A tyrosine in a surface loop is the most distinctive feature of this site: an aromatic ring with a polar hydroxyl at its tip, offering a binder both a face to pack against and a group to hydrogen-bond with. The loop belongs to a 4'-phosphopantetheinyl transferase domain-containing protein from Bacteroidota, and the binder is a nanobody, a single antibody domain that makes contact mainly through three variable loops, CDR1, CDR2 and CDR3. Nothing here was tested at the bench; the structures and every effect on binding are a model's predictions. Residues are numbered sequentially along each chain as shown.

The target sequence is: MPISQIQKFEDGSILGLWRISETIDDLIPLAILTHDELEQLYKFKSATRQLHWLAWRALIHRIAPSSPFSLIYDNNGKPFPNDYSFQLSVSHSGNWASCLINPTHPVGLDIEAIQERVLKVKERFLSSEELEYFLSLGNDPLIFTILWSTKEAVFKYIGRKGVDIRQQIKIEPFSPLVSHTFYVNIRDNLNHNRLMLNWENIDDKYLIVYTL

The starting nanobody sequence is: QVQLQESGGGLVQAGGSLRLSCAASGNTSSIAFVGWYRQAPGKERELVASILDDGRTDYADSVKGRFTISRDNAKNTVYLQMNSLKPEDTAVYYCAAKLGTPFFGRLIPNPNEIYWGQGTQVTVSS

Co-folded model of the target and the binder:
């Protein structure tokens, strides 16, 4: 059972989640590697990193199986299909790999472990206004992990360097205890987008945030 | 709307070279992707080389090291230099362009806005 969940959305987006239980040797044929990619696999120094990398590649090929494509990478290591046939975001943490695709518009997603460490760095990724509001809901690792994952997912959605995640990505007030759907405002001098996102628990230890 | 015109095909002996051209006209500033595809008789059309709006290129394994894609922005023309040609390279070659929409300093291609040239025949004799 190589895929735990595939979810399709009305806008053509497809979200895939893979709980990794396979060996590296089991995943290699599913990942459909080129020669260069196989060489990259053996440069990774940890089995966990090899498993993550293989799993999200296998997941991408499963979700878009009908058309042959190769993955190419930008200067930041972000993958995309060589024929630009879809937009793509990947994330992995622990035993989880995930990807989100859409045929016509950008996507972003992030999986994170829910950990108290996030509380020590919340000022680094949140604006003063965001801190004031969300602290009023409690100094809760779940809440601030959702916010961190949101900044990461939206950063991937934008897909360029130089984004100030504190000031250019503003999370609208919401209560994660009652709502799984929420909004983010993205702005620079020329662009202004309001973006809808979802968050979910994957299991007791992990959550996912993804663009809709 | 974009119009694409291929040229440069023909008959060549194995080991020889050809250079294909894909001249684009119309809304060329919105082109996010140009690909060279080929289709041999009885086979599916396959992507052999591509160039993105940021200049990055990719190649099918079967042509890597032998084919080179390049772009001349002043002429709105994409080239495919084909060296060390083999009989199995025999096909109709098509260029295709995908248009994109501006998004935070990049183009987001719409895969449903694909424009094709008419094709040019390449025949490699043994």
């Amino acid at each position: 059972m190589p895929i735990s969940q595939i979810q399709k959305f009305e806008d053509g987006s497809i979200l895939g989640l893979w709980r990794i239980s396979e060996t590296i040797d089991d995943l290699i044929p599913l990942a459909i590697l080129t020669h260069d990619e196989l060489e990259q696999l053996y440069k990774f120094k940890s089995a966990t990193r090899q498993l993550h990398w293989l799993a999200w590649r296998a997941l991408i090929h499963r979700i878009a199986p009908s058309s042959p494509f190769s993955l190419i990478y930008d200067n930041n290591g972000k993958p995309f299909p060589n024929d630009y046939s879809f937009q793509l975001s990947v994330s992995h943490s622990g035993n989880w790999a995930s990807c989100l695709i859409n045929p016509t518009h950008p996507v972003g997603l992030d999986i994170e472990a829910i950990q108290e460490r996030v509380l020590k760095v919340k000022e680094r990724f949140l604006s003063s206004e965001e801190l004031e509001y969300f602290l009023s809901l409690g100094n809760d690792p779940l809440i601030f992990t959702i916010l961190w994952s949101t900044k990461e997912a939206v950063f991937k959605y934008i897909g360029r360097k130089g984004v100030d995640i504190r000031q250019q990505i503003k999370i609208e007030p919401f209560s994660p205890l009652v709502s799984h759907t929420f909004y983010v405002n993205i702005r620079d001098n020329l662009n202004h987008n309001r973006l809808m996102l979802n968050w979910e628990n994957i299991d007791d230890k992990y959550l996912i945030v993804y663009t809709l | 709307q974009v119009q694409l015109q291929e040229s440069g095909g023909g008959l060549v002996q194995a080991g020889g070279s050809l250079r294909l051209s894909c001249a684009a006209s119309g809304n060329t500033s919105s082109i996010a992707f140009v690909g060279w595809y080929r289709q041999a008789p009885g086979k599916e059309r396959e992507l052999v080389a591509s160039i993105l709006d940021d200049g990055r290129t990719d190649y099918a394994d079967s042509v890597k090291g032998r084919f080179t894609i390049s772009r001349d922005n002043a002429k709105n023309t994409v080239y495919l230099q084909m060296n060390s040609l083999k009989p199995e390279d025999t096909a109709v070659y098509y260029c295709a362009a995908k248009l994109g929409t501006p998004f935070f300093g990049r183009l987001i291609p719409n895969p449903n806005e694909i424009y094709w040239g008419q094709g040019t025949q390449v025949t490699v004799s043994s």

The tyrosine is the target's Y84. In the starting model, the binder's A32 and F33 (CDR1), L52 (CDR2) and P109 (CDR3) packed on it, while D53 (CDR2) hydrogen-bonded to it. Beside it, the binder's K98 hydrogen-bonded to the backbone of the target's D83, and D58 reached the target's N82. A second patch lay around the target's Y157, I158 and I186, where the binder's F103 and F104 were buried and R106 hydrogen-bonded to backbone. Between the two patches, the binder's I108 rested on the target's Q87 and P106. Each candidate below was compared with the parent sequence, meaning the best design up to that point.

The first candidate carried F104R, in CDR3. Following F104R, this binder was predicted to bind the target far more weakly, and the parent sequence was kept. In the parent, F104 packed on the target's I158, I186, D188, N191 and N193. The model could not place R104 with any confidence, so its new contacts cannot be read. A likely reason is that a charged side chain was a poor substitute for an aromatic ring beside two isoleucines.

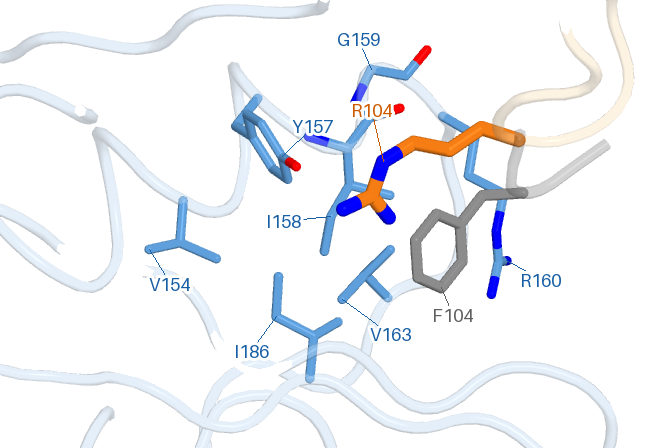
F104R laid onto the earlier design's pose, with the old side chain in gray, the new one in orange and the target's residues, including Y157, I158 and I186, in blue. These views use one predicted model apiece and draw its polar contacts as dashes; the text follows the consensus of the predictions, so the two can differ.

The next candidate carried I108S, also in CDR3. What was modeled in this case was I108S, and it appeared to impair binding to the target severely; the parent sequence did not change. I108 had packed on the target's Q87 and P106, a small greasy contact at the middle of the interface. The position of S108 was too uncertain to interpret. Serine is smaller and polar, so it probably could not replace the hydrophobic surface that isoleucine had laid against P106.

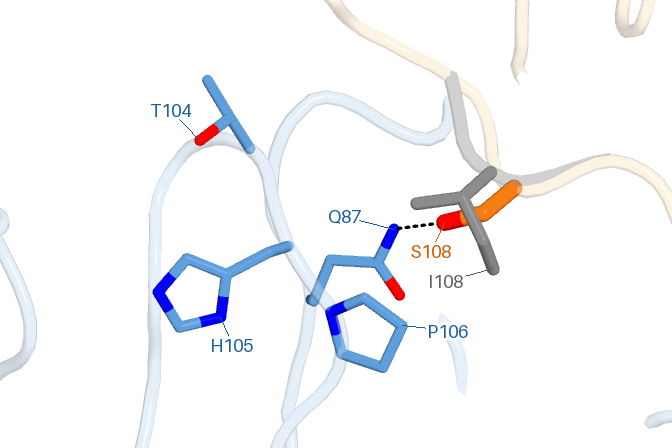
I108S near the target's Q87, T104, H105 and P106.

In CDR2, another candidate carried D58F. The predicted effect of D58F on binding was neutral, and the parent sequence was retained. D58 had packed on the target's I72 and N82 and hydrogen-bonded to N82. F58 gave up that hydrogen bond but still packed on both residues and added S70. Elsewhere, the binder's R56 gained packing on the target's Y73 and K64 on D36, while I108 lost Q87. The likeliest reading is an even trade, with the ring's extra packing making up for the lost polar contact.

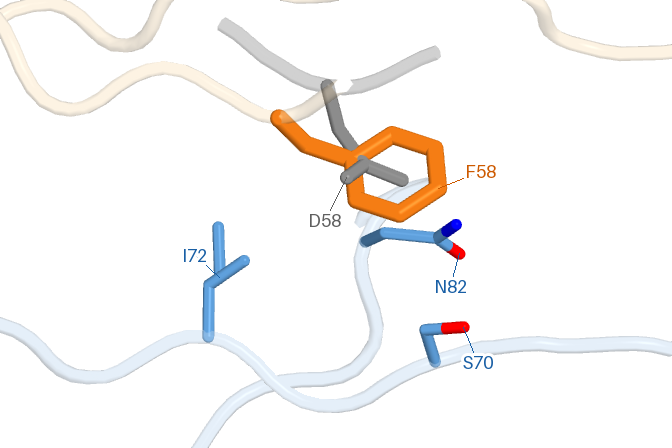
D58F beside the target's S70, I72 and N82.

A further candidate combined D53S in CDR2 with K98R in CDR3. Following D53S and K98R, this binder was predicted to bind the target more strongly, and it became the new parent sequence. D53 had hydrogen-bonded to the target's Y84, whereas S53 made no steady contact. R98 kept the hydrogen bond that K98 had made to the backbone of D83 and also packed on Y84 and S85. The binder's P111 now reached S85 and F86, and D61 hydrogen-bonded to the backbone of H35. Against that, D58 lost I72, R106 lost its hydrogen bond to the backbone of Y157, and I108 lost Q87. Arginine's larger side chain may have helped by covering more of the tyrosine loop, but the two mutations were not tested apart.

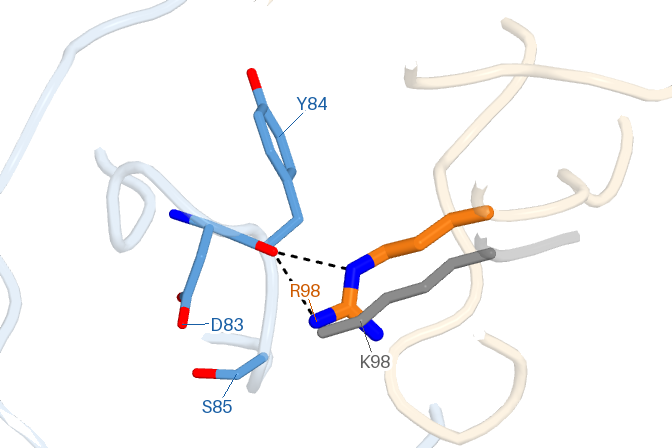
K98R beside the target's D83, Y84 and S85.

On this new parent, one candidate carried R56Y in CDR2 and F103Y in CDR3. What was modeled in this case was R56Y with F103Y, and the pair appeared to impair binding to the target severely; the parent sequence stood. R56 had packed on the target's D74 and N75. Y56 kept N75 and hydrogen-bonded to the backbone of Y73, but lost D74. F103 had packed on P106, Y157 and I158, and Y103 held only P106. Nearby, R106 picked up contacts with G159 and R160, and D54 hydrogen-bonded to N75. The shrunken contact at position 103 is one plausible cause, though the pair leaves the blame unassigned.

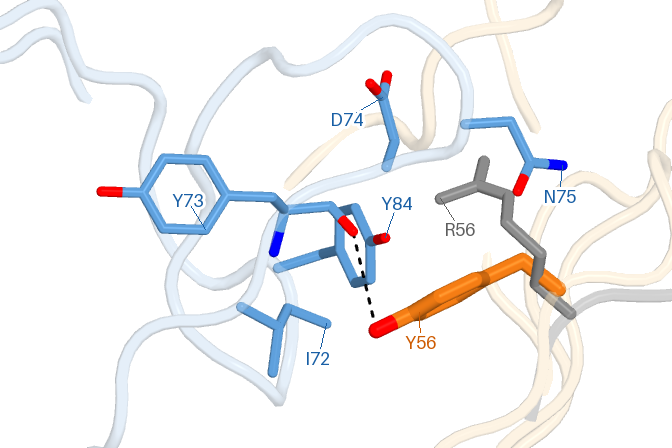
R56Y near the target's I72, Y73, D74, N75 and Y84.

The CDR2 mutation L52F made up the next candidate. The predicted effect of L52F on binding was negative, though not drastically so, and the parent sequence was kept. L52 had packed on Y84 alone, while F52 packed on I72, N82 and Y84. The binder's S50 and D58 also gained hydrogen bonds around N82, and the only loss was P111's contact with F86. The contacts therefore do not explain the result: on paper, the phenylalanine touched more of the target.

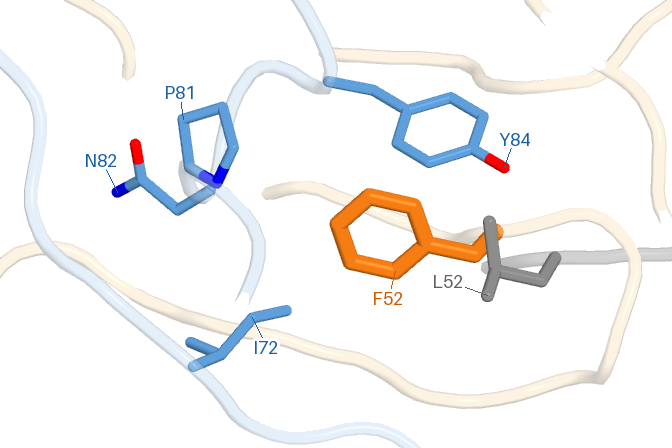
L52F near the target's I72, P81, N82 and Y84.

Another candidate paired D54N in CDR2 with R106H in CDR3. Following D54N and R106H, this binder was predicted to bind the target far more weakly, so the parent sequence remained in place. D54 had made only slight contact with the target's N75, and N54 made none that was steady. R106 had formed a salt bridge with D74, hydrogen-bonded to the backbone of I158 and packed on G159. H106 retained the last two and added R160, but the salt bridge was gone. The loss of that charge pairing may have contributed, since histidine is shorter than arginine and often uncharged.

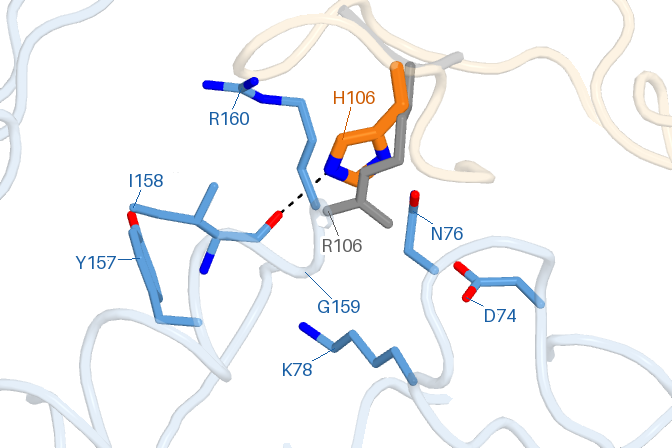
R106H among the target's D74, N76, K78, Y157, I158, G159 and R160.

The next candidate changed position 106 alone, with R106N. What was modeled in this case was R106N, and it appeared to impair binding to the target, to a lesser degree than the preceding pair had; the parent sequence was unchanged. In place of arginine's salt bridge with D74, its hydrogen bond to the backbone of I158 and its packing on G159, N106 only grazed G159 and R160. Asparagine is short and neutral, so it probably could not do arginine's work here. With no second mutation present, the loss can be assigned to this position.

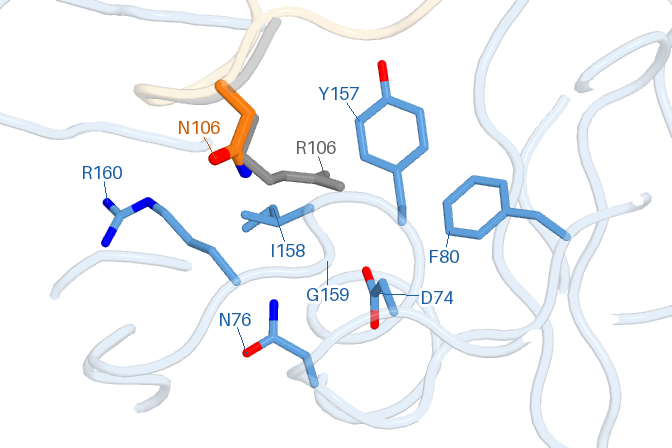
R106N among the target's D74, N76, F80, Y157, I158, G159 and R160.

A single CDR3 mutation, F103W, defined the following candidate. The predicted effect of F103W on binding was positive, and this binder became the new parent sequence. F103 had packed on P106, Y157 and I158. W103 still packed on P106 and Y157, and its side chain now hydrogen-bonded to the backbone of Y157 and I158. F104 also packed on Y157 and I108 on P106, while D61 lost its hydrogen bond to H35. Tryptophan is large and aromatic yet can hydrogen-bond, which phenylalanine's side chain cannot, and that combination probably suited a patch where greasy surface adjoins exposed backbone.

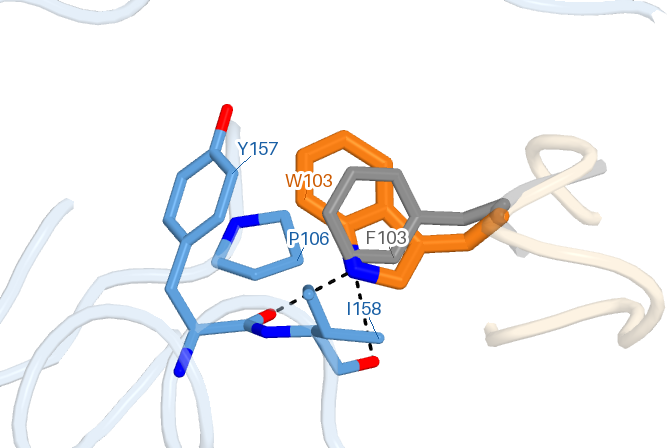
F103W beside the target's P106, Y157 and I158.

Built on that parent, one candidate carried F33L in CDR1 and F104Y in CDR3. Following F33L and F104Y, this binder was predicted to bind the target far more weakly, and the parent sequence was retained. F33 had packed on D83 and Y84, and L33 kept only Y84. Y104 held all of F104's packing on Y157, I158, I186 and D188, hydrogen-bonded to N193, and gained a backbone hydrogen bond to R160. Other contacts slipped: L47 lost D83, R98 lost Y84, and W103 lost its hydrogen bond to the backbone of I158 while gaining H105. Leucine's smaller, non-aromatic side chain may have loosened the tyrosine loop, but the design does not show which mutation did the harm.

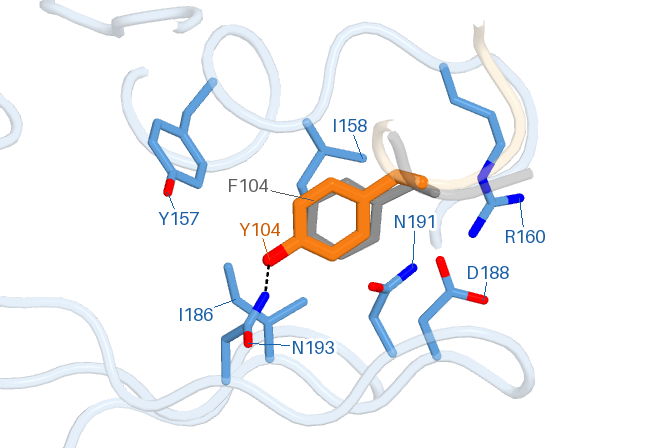
F104Y among the target's Y157, I158, R160, I186, D188, N191 and N193.

Another candidate joined R56M in CDR2 to I108Y in CDR3. What was modeled in this case was R56M with I108Y, and the pair appeared to impair binding to the target severely; the parent sequence stayed as it was. M56 still packed on D74, though without arginine's positive charge. I108 had packed on P106; Y108 kept that contact, added K78 and F80, and hydrogen-bonded to the backbone of I158. Meanwhile W103 lost both of its side-chain hydrogen bonds, to the backbone of Y157 and I158. The bulkier tyrosine may have disturbed its neighbor, although the mutations were not separated.

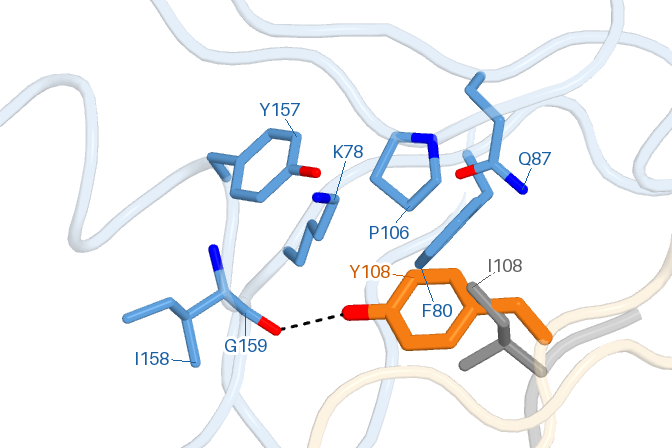
I108Y among the target's K78, F80, Q87, P106, Y157, I158 and G159.

The next candidate carried R56G in CDR2 and F104N in CDR3. The predicted effect of R56G and F104N on binding was strongly negative, and the parent sequence was kept. R56 had packed on D74, and F104 on Y157, I158, I186 and D188. Neither G56 nor N104 was placed reliably enough for its contacts to be described. Small, polar asparagine probably left the hydrophobic part of F104's site poorly filled, but the contribution of R56G remains unknown.

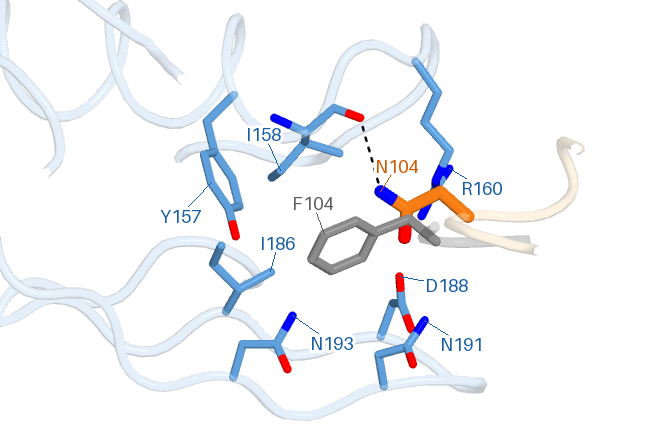
F104N among the target's Y157, I158, R160, I186, D188, N191 and N193.

Two CDR3 mutations, F104D and R106K, came together in another candidate. Following F104D and R106K, this binder was predicted to bind the target far more weakly, leaving the parent sequence in place. F104 had packed on Y157, I158, I186 and D188, while R106 had bridged to D74 and hydrogen-bonded to the backbone of I158. The model was unsure of both replacements. An aspartate at position 104 would bring negative charge toward the target's own D188, a plausible source of trouble; lysine at least preserved the positive charge at 106, but its separate effect was not tested.

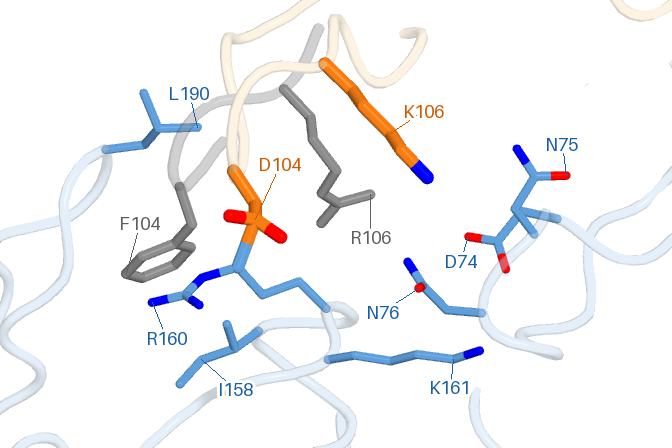
F104D and R106K near the target's D74, N75, N76, I158, R160, K161 and L190.

The following candidate carried P109I and N112S, both in CDR3. What was modeled in this case was P109I with N112S, and the pair appeared to enhance binding to the target; it became the new parent sequence. I109 kept P109's packing on Y84 and added a backbone hydrogen bond to Q87. N112 had scarcely met T104, whereas S112 packed on it. W103 gained H105 but lost its hydrogen bond to the backbone of I158. R56 lost D74, and R106 lost its salt bridge with D74 and lay near the like-charged K78. The new contacts at 109 and 112 may have outweighed these losses, but the two mutations cannot be credited separately.

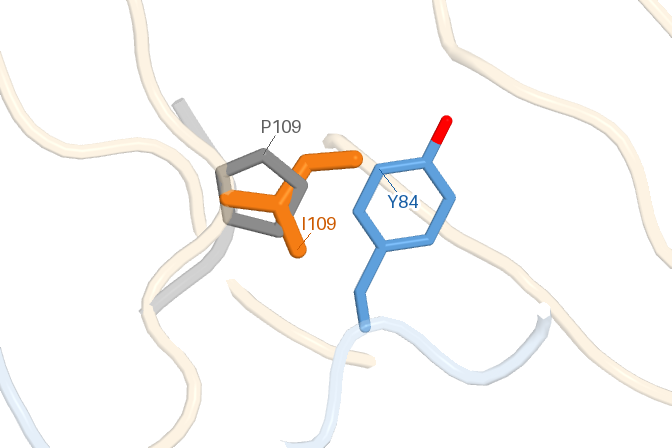
P109I beside the target's Y84.

On this parent, a candidate combined R98H and P111A, again in CDR3. The predicted effect of R98H and P111A on binding was strongly negative, and the parent sequence was not replaced. R98 had hydrogen-bonded to the backbone of D83 and packed on Y84 and S85, while P111 had packed on S85, F86, P103 and T104. No dependable position emerged for H98 or A111. Both replacements are smaller than the residues they displaced, so lost coverage of the tyrosine loop is a reasonable suspicion, with the shares of the two unresolved.

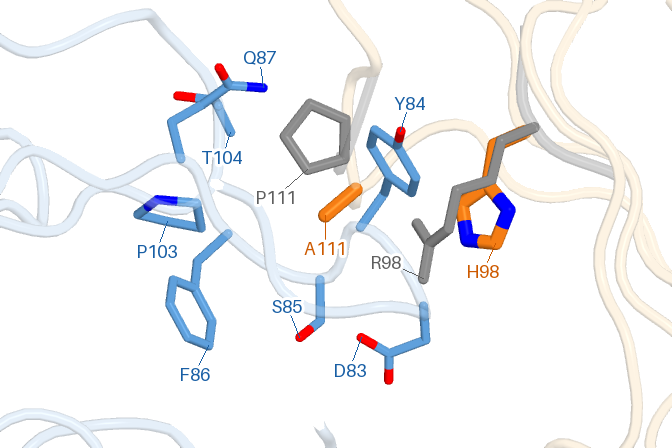
R98H and P111A among the target's D83, Y84, S85, F86, Q87, P103 and T104.

The best design overall was therefore the parent sequence that carried D53S, K98R, F103W, P109I and N112S, predicted to bind far more strongly than the starting nanobody: QVQLQESGGGLVQAGGSLRLSCAASGNTSSIAFVGWYRQAPGKERELVASILSDGRTDYADSVKGRFTISRDNAKNTVYLQMNSLKPEDTAVYYCAARLGTPWFGRLIINPSEIYWGQGTQVTVSS

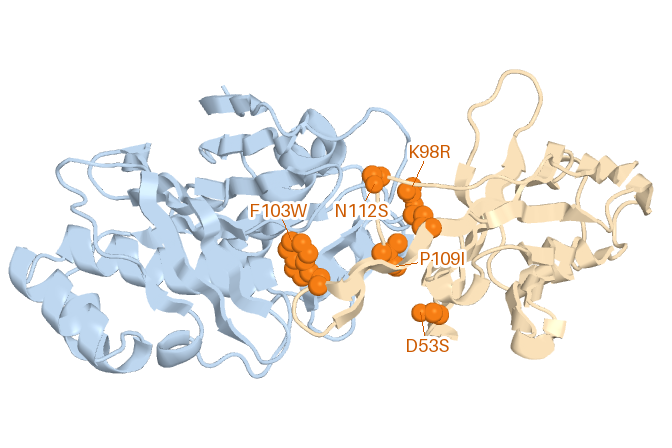
The whole final complex, with the target in pale blue, the binder in pale orange and the side chains that differ from the start shown as orange spheres.

Taken together, the predictions favor a binder that grips two patches through CDR3 and supports them from CDR1 and CDR2. Around the target's Y157, I158 and I186, they favor a phenylalanine at position 104: arginine alone was very damaging there, and tyrosine, asparagine and aspartate all appeared in candidates that fared badly, though each had a partner mutation. Next to it, position 103 favors tryptophan, which can both pack and hydrogen-bond to backbone. Position 106 favors arginine over asparagine; the salt bridge to D74 seems dispensable, since the best design lacks it but keeps arginine's hydrogen bonds to backbone. Position 108 calls for a compact hydrophobic residue such as isoleucine, with serine clearly unfavorable and tyrosine doubtful.

Around the target's Y84, the predictions favor leucine over phenylalanine at position 52, and they are consistent with phenylalanine at 33, arginine at 98, isoleucine at 109 and proline at 111, although those four were tested only in pairs. Position 58 tolerated either aspartate or phenylalanine. Position 56 is unsettled, because every change there came with another. The main things to avoid are charge at position 104, small polar replacements at the buried hydrophobic positions, and the assumption that more contacts mean better binding: L52F gained several and was still predicted to be worse.